User: The surface in question is a largely helical stretch toward the C-terminal end of the target, with small and greasy residues, several acidic ones, and a short tail that folds in beside them. The target is a DUF4376 domain-containing protein from Hyphomicrobiales, and the binder is a 73-residue minibinder.
Target sequence: MARYARIVGGVVAEIIETESVAEVFHPEIAASLVETGPQTQPGWVYTGGAFSPPPSQSLPSRNELIAYVADRRWLAEQAGTLWNSFPIHTDDRSQGKYLSELQAIALGVRIDDDPWKFADGLFRPVSNAEFPQLAISAREHVRTVFGIEAVVLAEIESGAITMPAEIDAAFA
Starting binder sequence: QSERRYRRLARRLLDRILEVAKKEGLDITIEDLQDPENEKKVQKVAARYLGRSEQDAKFLIKELKRVVFREEQ

Predicted complex (target, then binder):
């Protein structure tokens, strides 16, 4: 079962669900059918091979924008950052590992220059003197990404940001 | 790079709030925000502009100032 949009003048005229377009429809109708996803509705625009909501339906609600910011912040949070020009992970699991390593240093049990696995998959020595700055770099990345979320939320509240693309740009 | 982006976005928001303040008759520049009396005036503008309580606007303005005026290393 596949979902099709019948296109008339660049606009979705109807939604048809069928297993076989050629066996069910005349060739003239079949030629105007484009397979589409579950979100497409009558009234949507089909241009350049892409479906989009009509202008009035393309404005997300405030709650949808807030959810979008949180998701985008989460992705940016986990995207990694650089320490000393080397890539480090910044996902939740890695944040926990940085804290554990700092505790090992504080307890005096971390071997100096212990190899650390970087985000590019390479192991490199990181001294007990350096490791805190590595952990700080990861923390500063996370703090910055949450700061961007806070600013974007304020811009949504003011009406200065109304579209997901503007949110994407803030985290790009 | 993200820290520079955060500073830029924070500055942009502050500039918008200051432009709203200017339209309401408060000619306060970004440098004037270092004066606590000017900051208090801008906090009230921000509360109205953003639809927040004055306390929450105060928290926001403090954070924006911290980010914008912080020296880079």
């Amino acid at each position: 079962m596949a979902r099709y949009a019948r296109i008339v003048g660049g606009v979705v005229a109807e939604i048809i669900e069928t297993e076989s377009v050629a066996e069910v429809f005349h060739p003239e109708i079949a030629a105007s059918l484009v397979e589409t996803g579950p979100q497409t509705q009558p009234g949507w625009v089909y241009t350049g091979g892409a479906f989009s909501p009509p202008p009035s339906q393309s404005l997300p609600s405030r709650n949808e924008l807030i959810a979008y910011v949180a998701d985008r912040r989460w992705l940016a949070e986990q995207a990694g950052t650089l320490w000393n020009s080397f890539p480090i992970h910044t996902d939740d699991r890695s944040q926990g590992k940085y804290l554990s390593e700092l505790q090992a240093i504080a307890l005096g049990v971390r071997i100096d220059d212990d190899p650390w696995k970087f985000a590019d998959g390479l192991f490199r020595p990181v001294s007990n003197a350096e490791f805190p700055q590595l952990a700080i770099s990861a923390r500063e990345h996370v703090r910055t990404v949450f700061g961007i979320e806070a600013v974007v939320l304020a811009e949504i509240e003011s009406g200065a940001i109304t579209m997901p693309a503007e949110i994407d740009a803030a985290f790009a | 790079q993200s820290e520079r982006r955060y500073r830029r976005l924070a500055r942009r928001l502050l500039d918008r709030i200051l432009e709203v303040a200017k339209k309401e008759g408060l000619d306060i520049t970004i440098e004037d925000l270092q004066d606590p009396e000017n900051e208090k005036k801008v906090q009230k503008v921000a509360a109205r502009y953003l639809g927040r309580s004055e306390q929450d606007a105060k928290f926001l303005i403090k954070e924006l100032k911290r980010v914008v005026f912080r020296e880079e290393q």
Which binder residues cover that surface at the outset?

Expert: Mostly helix 1. The binder's Y6, L9 and L13 lie along the target's T144, G147, I148 and V151, with L9 also reaching A170. R5 packs against the tail at A170, F171 and A172 and hydrogen-bonds to the backbone of A172. R12 and R16 both form salt bridges with the target's E155. On helix 3, Y49 meets S158 and L50 sits on A154 and S158, while R52, in the loop that follows, pairs with E157. At the far end, R66 and R70 lie near the target's R143, a like charge. Every structure and every verdict here comes from computation; nothing has been tested at the bench.

User: Round 1 makes L50H + R52A. One is in helix 3, the other in the loop after it. What happens?

Expert: Predicted binding is sharply reduced, so the starting design remains the running best. L50 had packed on the target's A154 and S158, and R52 had paired with E157. With both mutations, the model no longer settles on a dependable placement, so no new contacts can be read. Histidine is more polar than leucine and may suit the A154 patch less well, but the two changes can't be separated here.

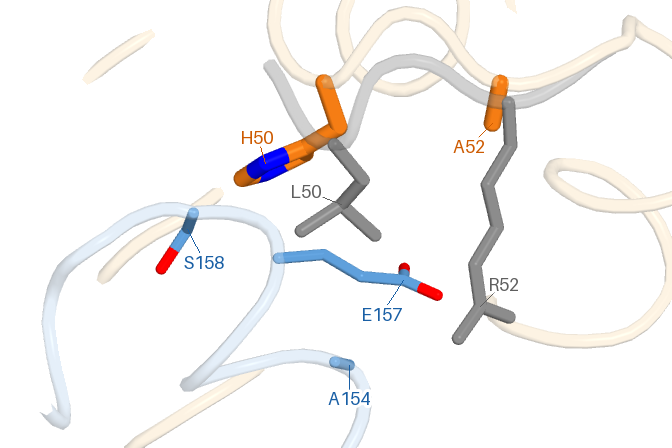
L50H + R52A close up, with the old side chains in gray, the new ones in orange and the target's A154, E157 and S158 in blue. These views use one predicted model apiece and draw its polar contacts as dashes; the text follows the consensus of the predictions, so the two can differ.

User: Round 2 is L9E + L50Y, one mutation on helix 1 and one on helix 3.

Expert: A large predicted loss, and neither mutation is kept. The binder's L9 had sat against the target's I148 and A170, and L50 against A154 and S158. The predicted complex loses its definition. A likely contributor is the charge that glutamate brings to a greasy spot, though L50Y changed at the same time.

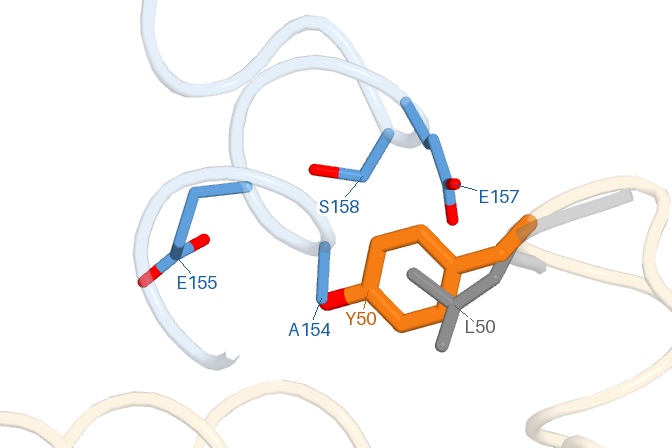
Close-up of L50Y beside the target's A154, E155, E157 and S158.

User: Round 3 combines E3F, near the start of helix 1, with E63M on helix 4.

Expert: This version is expected to be a stronger binder, and both mutations carry forward. E3 only grazed the target's T144, and F3 does much the same. E63 had no lasting contact, whereas M63 packs on A150. Swapping a charge for a greasy side chain beside an alanine plausibly helps, but the pair was tested together.

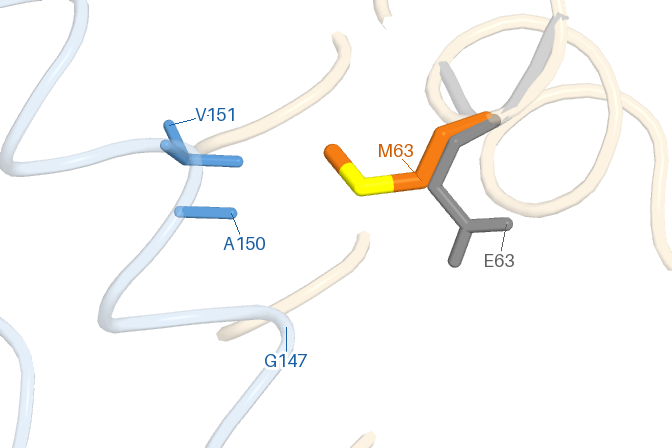
Close-up of E63M, with the target's G147, A150 and V151.

User: Round 4 has three mutations: L9I + L13G on helix 1, and R52H in the loop.

Expert: Predicted binding drops a long way, and the running best stays put. Before, L9 covered I148 and A170, L13 covered V151 and E155, and R52 paired with E157. Afterwards the pose is too uncertain to assign contacts. Glycine has no side chain to cover V151, which may be part of the problem; the trial doesn't isolate it.

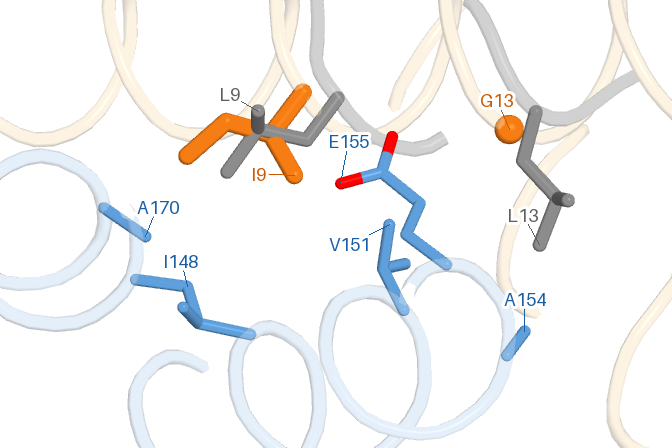
Close-up of L9I + L13G, with the target's I148, V151, A154, E155 and A170.

User: In round 5, L50Y comes with R52T. Does this pairing hold?

Expert: No, it is expected to be a much weaker binder, and the running best is unchanged. The leucine's packing on A154 and S158 and the arginine's salt bridge with E157 both give way to an unresolved interface. Tyrosine is larger and more polar than leucine, so it may fit poorly over the small A154, but the lost charge pair is a possible factor too.

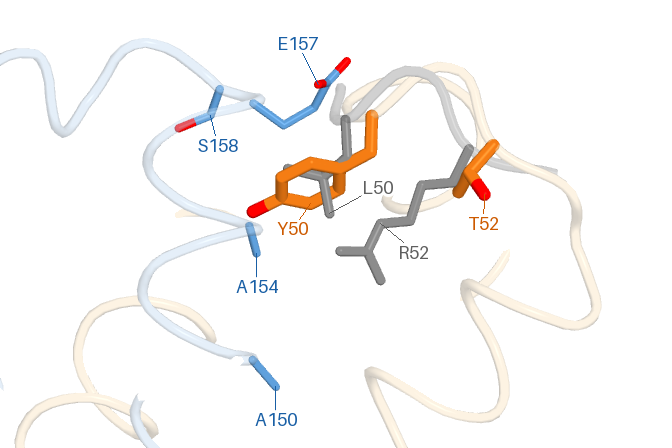
Close-up of L50Y + R52T beside the target's A150, A154, E157 and S158.

User: Round 6 is R8A + L64Q + R70Q, spread over helix 1, helix 4 and the final loop.

Expert: Predicted binding is reduced, though less drastically than in a collapse, and none of the three is adopted. R8 touches nothing on the target before or after, and position 64 merely brushes V151 either way. The clearest change is at position 70: the arginine had formed a salt bridge with the target's E140, while the glutamine only skims R143. Losing that charge pair may contribute. M63 also lets go of A150, and L50 of S158.

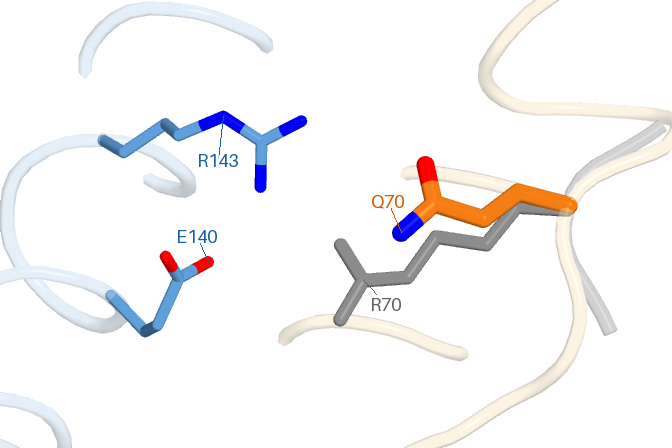
Close-up of R70Q, with the target's E140 and R143.

User: Round 7 makes S2L + D15K, both on helix 1.

Expert: A predicted gain, so both join the running best. S2 had little more than a glancing touch on the target's T144 and I148; L2 packs on both. D15 faced no target residue, and neither does K15. The larger greasy side chain next to I148 is a reasonable explanation, although K15's share is unknown. The gain comes even as L13 loses E155 and L50 loses S158.

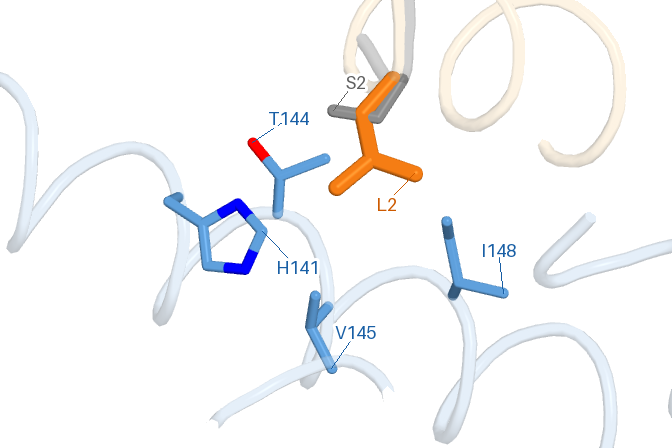
Close-up of S2L beside the target's H141, T144, V145 and I148.

User: Round 8 brings Y49F on helix 3 and R52E in the neighboring loop. The second reverses a charge that was paired with the target's E157.

Expert: Predicted binding is improved, and both are retained. Y49 had packed on S158 and hydrogen-bonded to it; F49 keeps the packing without the hydrogen bond. R52 gives up its salt bridge, and E52 has no steady partner. L13 regains E155 and L50 regains S158, but R12 loses its bridge to E155. With contacts both won and lost, the contacts don't fully explain the gain.

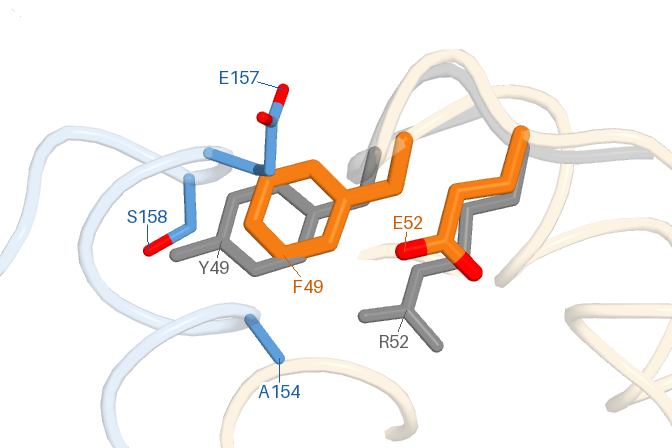
Close-up of Y49F + R52E, with the target's A154, E157 and S158.

User: Round 9 is Y6L + E52M + Q55E: one on helix 1, one in the loop, one on helix 4.

Expert: Another version expected to bind more strongly, and all three mutations go into the running best. Y6 had packed on T144, G147, I148 and V151; L6 holds the first three and drops V151. Positions 52 and 55 have no steady contact before or after. Elsewhere, R12 now bridges the target's E14, while M63 loses A150. Leucine seems greasy enough for this site without tyrosine's ring, but the trial doesn't single it out.

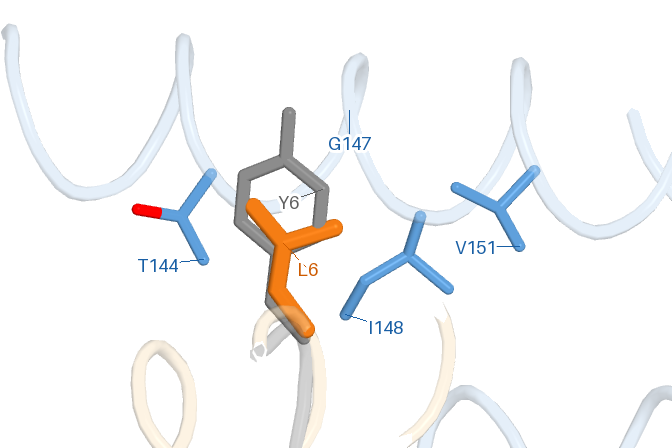
Close-up of Y6L, with the target's T144, G147, I148 and V151.

User: Round 10 changes two neighbors on helix 1, R5V + L6D.

Expert: Predicted binding falls sharply, and both are dropped. R5 had hydrogen-bonded to the backbone of the target's A169 and A172 and packed on A170, despite a like charge nearby at the target's R6. L6 had covered T144, G147 and I148. The mutated pair leaves no trustworthy pose. Aspartate's charge is a poor match for I148, and valine can't replace arginine's hydrogen bonds; either or both could matter.

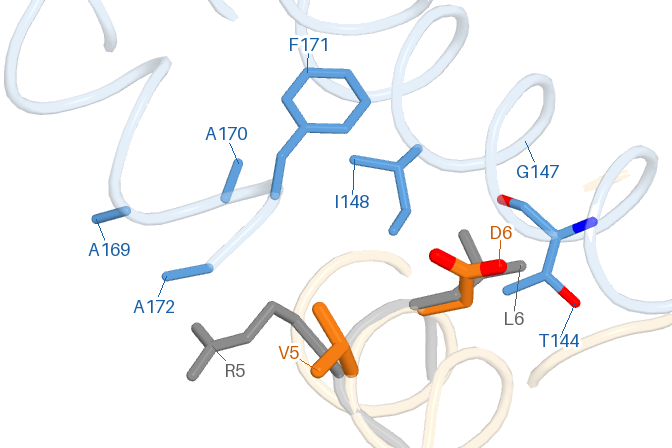
Close-up of R5V + L6D beside the target's T144, G147, I148, A169, A170, F171 and A172.

User: Round 11 is L2T on helix 1 with L64I on helix 4.

Expert: Predicted binding is essentially unchanged, so the running best keeps both leucines. L2 had packed on T144 and I148; T2 holds on to T144 only. Position 64 goes from a faint touch on V151 to none. Threonine is smaller and more polar, yet its lost contact carries no clear predicted cost in this pairing.

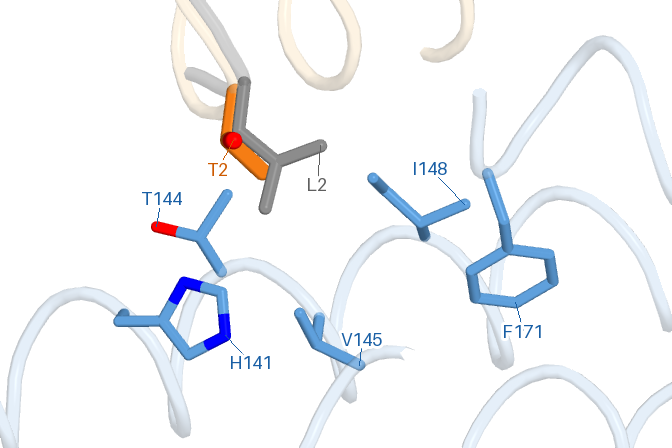
Close-up of L2T, with the target's H141, T144, V145, I148 and F171.

User: Round 12 has F3M on helix 1 and L50F on helix 3.

Expert: This is a large predicted loss, and neither is kept. Position 3 grazes T144 with either side chain. L50 had rested on A154 and S158, whereas F50 reaches only S158. The bulkier aromatic ring may fit less well against A154. Other contacts slip as well: L2 with T144, R16 with A160, and R70's salt bridge with E140.

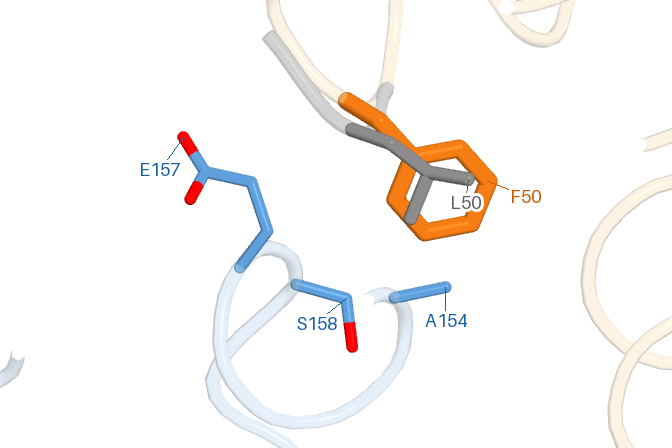
Close-up of L50F beside the target's A154, E157 and S158.

User: Round 13 is Q34R + K58A + F69L, on helix 2 and helix 4.

Expert: No real change is predicted, and the running best stands. None of the three positions meets the target in either version, which fits the flat result. Even so, L2 loses T144, R16 loses A160 and R70 loses its bridge to E140, so those contacts may matter less than they appear to.

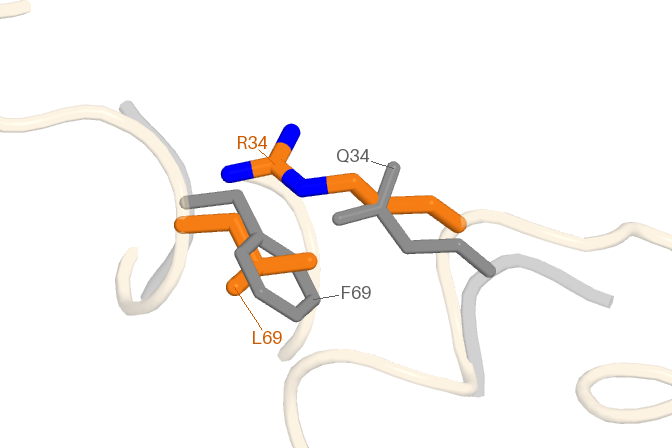
Close-up of Q34R + F69L, with no target residue near enough to be drawn.

User: Round 14 puts R8E on helix 1 together with F59W on helix 4.

Expert: Predicted binding is about level with the running best, which isn't replaced. Neither position has a steady target contact before or after, so even a reversed charge at position 8 has little to act on. L2 does lose T144 and I148, and R5 loses its hydrogen bond to the backbone of A172, without a clear predicted penalty.

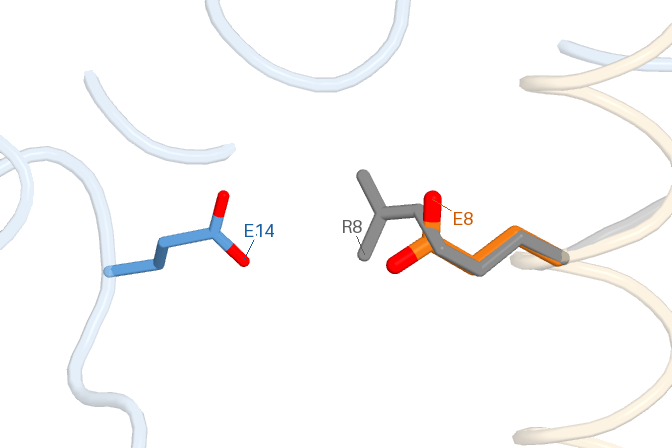
Close-up of R8E, with the target's E14.

User: Round 15 pairs R8E with K58A.

Expert: Again unchanged, and neither mutation is taken up. Both positions stay clear of the target. L2 trades T144 for F171, and R5 loses its hydrogen bonds to the backbone of A169 and A172. The contacts don't show why those losses leave the prediction level.

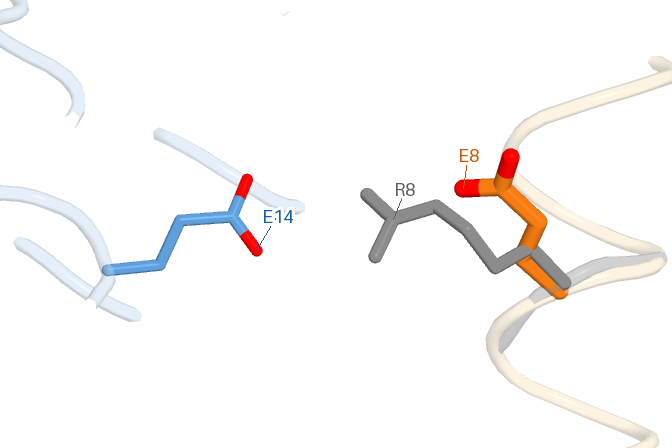
Close-up of R8E in the K58A pairing, with the target's E14.

User: Round 16 makes L6A + L13F on helix 1 and F49M on helix 3.

Expert: It is expected to be a far weaker binder, and the running best remains. L6 had covered T144, G147 and I148; L13 had packed on V151, A154 and E155; F49 had met S158. No reliable arrangement survives. Alanine offers less greasy surface at position 6, and phenylalanine more bulk at position 13, but the trial can't apportion the loss.

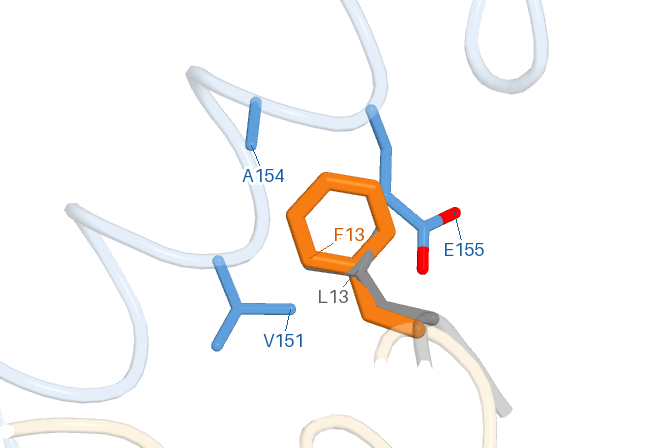
Close-up of L13F beside the target's V151, A154 and E155.

User: Round 17 is L2S + R16K on helix 1, with L50Y on helix 3.

Expert: Predicted binding is greatly reduced, and all three are rejected. L2 had packed on T144 and I148, R16 had bridged E155 and packed on A160, and L50 had held A154 and S158. The modelled interface no longer settles. Lysine keeps the positive charge, so charge alone doesn't account for the result; tyrosine's size and polarity at position 50 are a plausible factor.

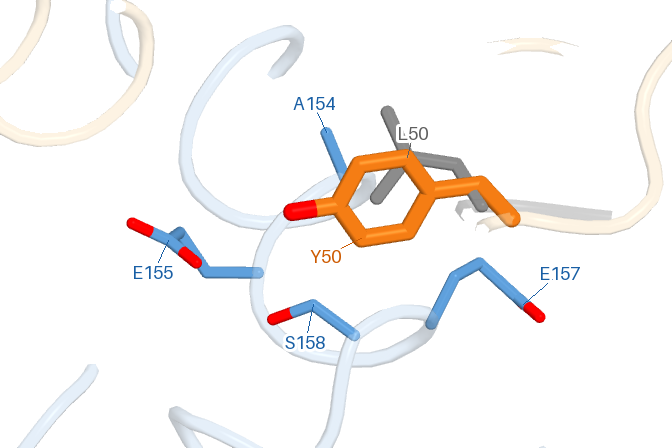
Close-up of L50Y, with the target's A154, E155, E157 and S158.

User: Which design comes out on top, and what does this target want from a binder?

Expert: The best is the round 9 design, with a large predicted gain over the start. It carries S2L, E3F, Y6L, D15K, Y49F, R52M, Q55E and E63M.
Final binder sequence: QLFRRLRRLARRLLKRILEVAKKEGLDITIEDLQDPENEKKVQKVAARFLGMSEEDAKFLIKMLKRVVFREEQ

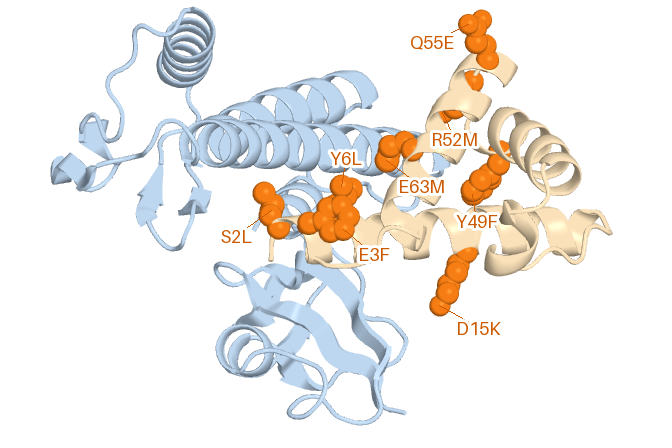
The whole final complex, with the target in pale blue, the binder in pale orange and the side chains that differ from the start as orange spheres.

User: And the lessons, position by position?

Expert: The predictions favor a greasy face on helix 1. Leucines at 6, 9 and 13 cover the target's T144, G147, I148, V151, A154 and A170. Position 6 accepts tyrosine or leucine; aspartate and alanine there appear only in failed combinations, as do the changes tried at 9 and 13. Leucine at 2 adds cover, but threonine does about as well.

Position 50 gives the most consistent warning. Histidine, tyrosine and phenylalanine all coincide with large predicted losses, always alongside other mutations, so leucine over A154 and S158 is the safer choice. Beside it, an aromatic at 49 suits S158, and the hydrogen bond from tyrosine seems dispensable.

Arginines at 12, 16 and 70 can answer the acidic E14, E155 and E140, and R5 can hydrogen-bond to the tail's backbone. Keeping them is sensible, but some of these contacts come and go without a clear predicted cost. The salt bridge from position 52 to E157 isn't essential, since later versions improve without it.

What to avoid, then, is charge in the greasy center of helix 1 and bulk or added polarity at 50. Positions 8, 34, 58, 59 and 69 face away from the target, and the changes tried there make little predicted difference.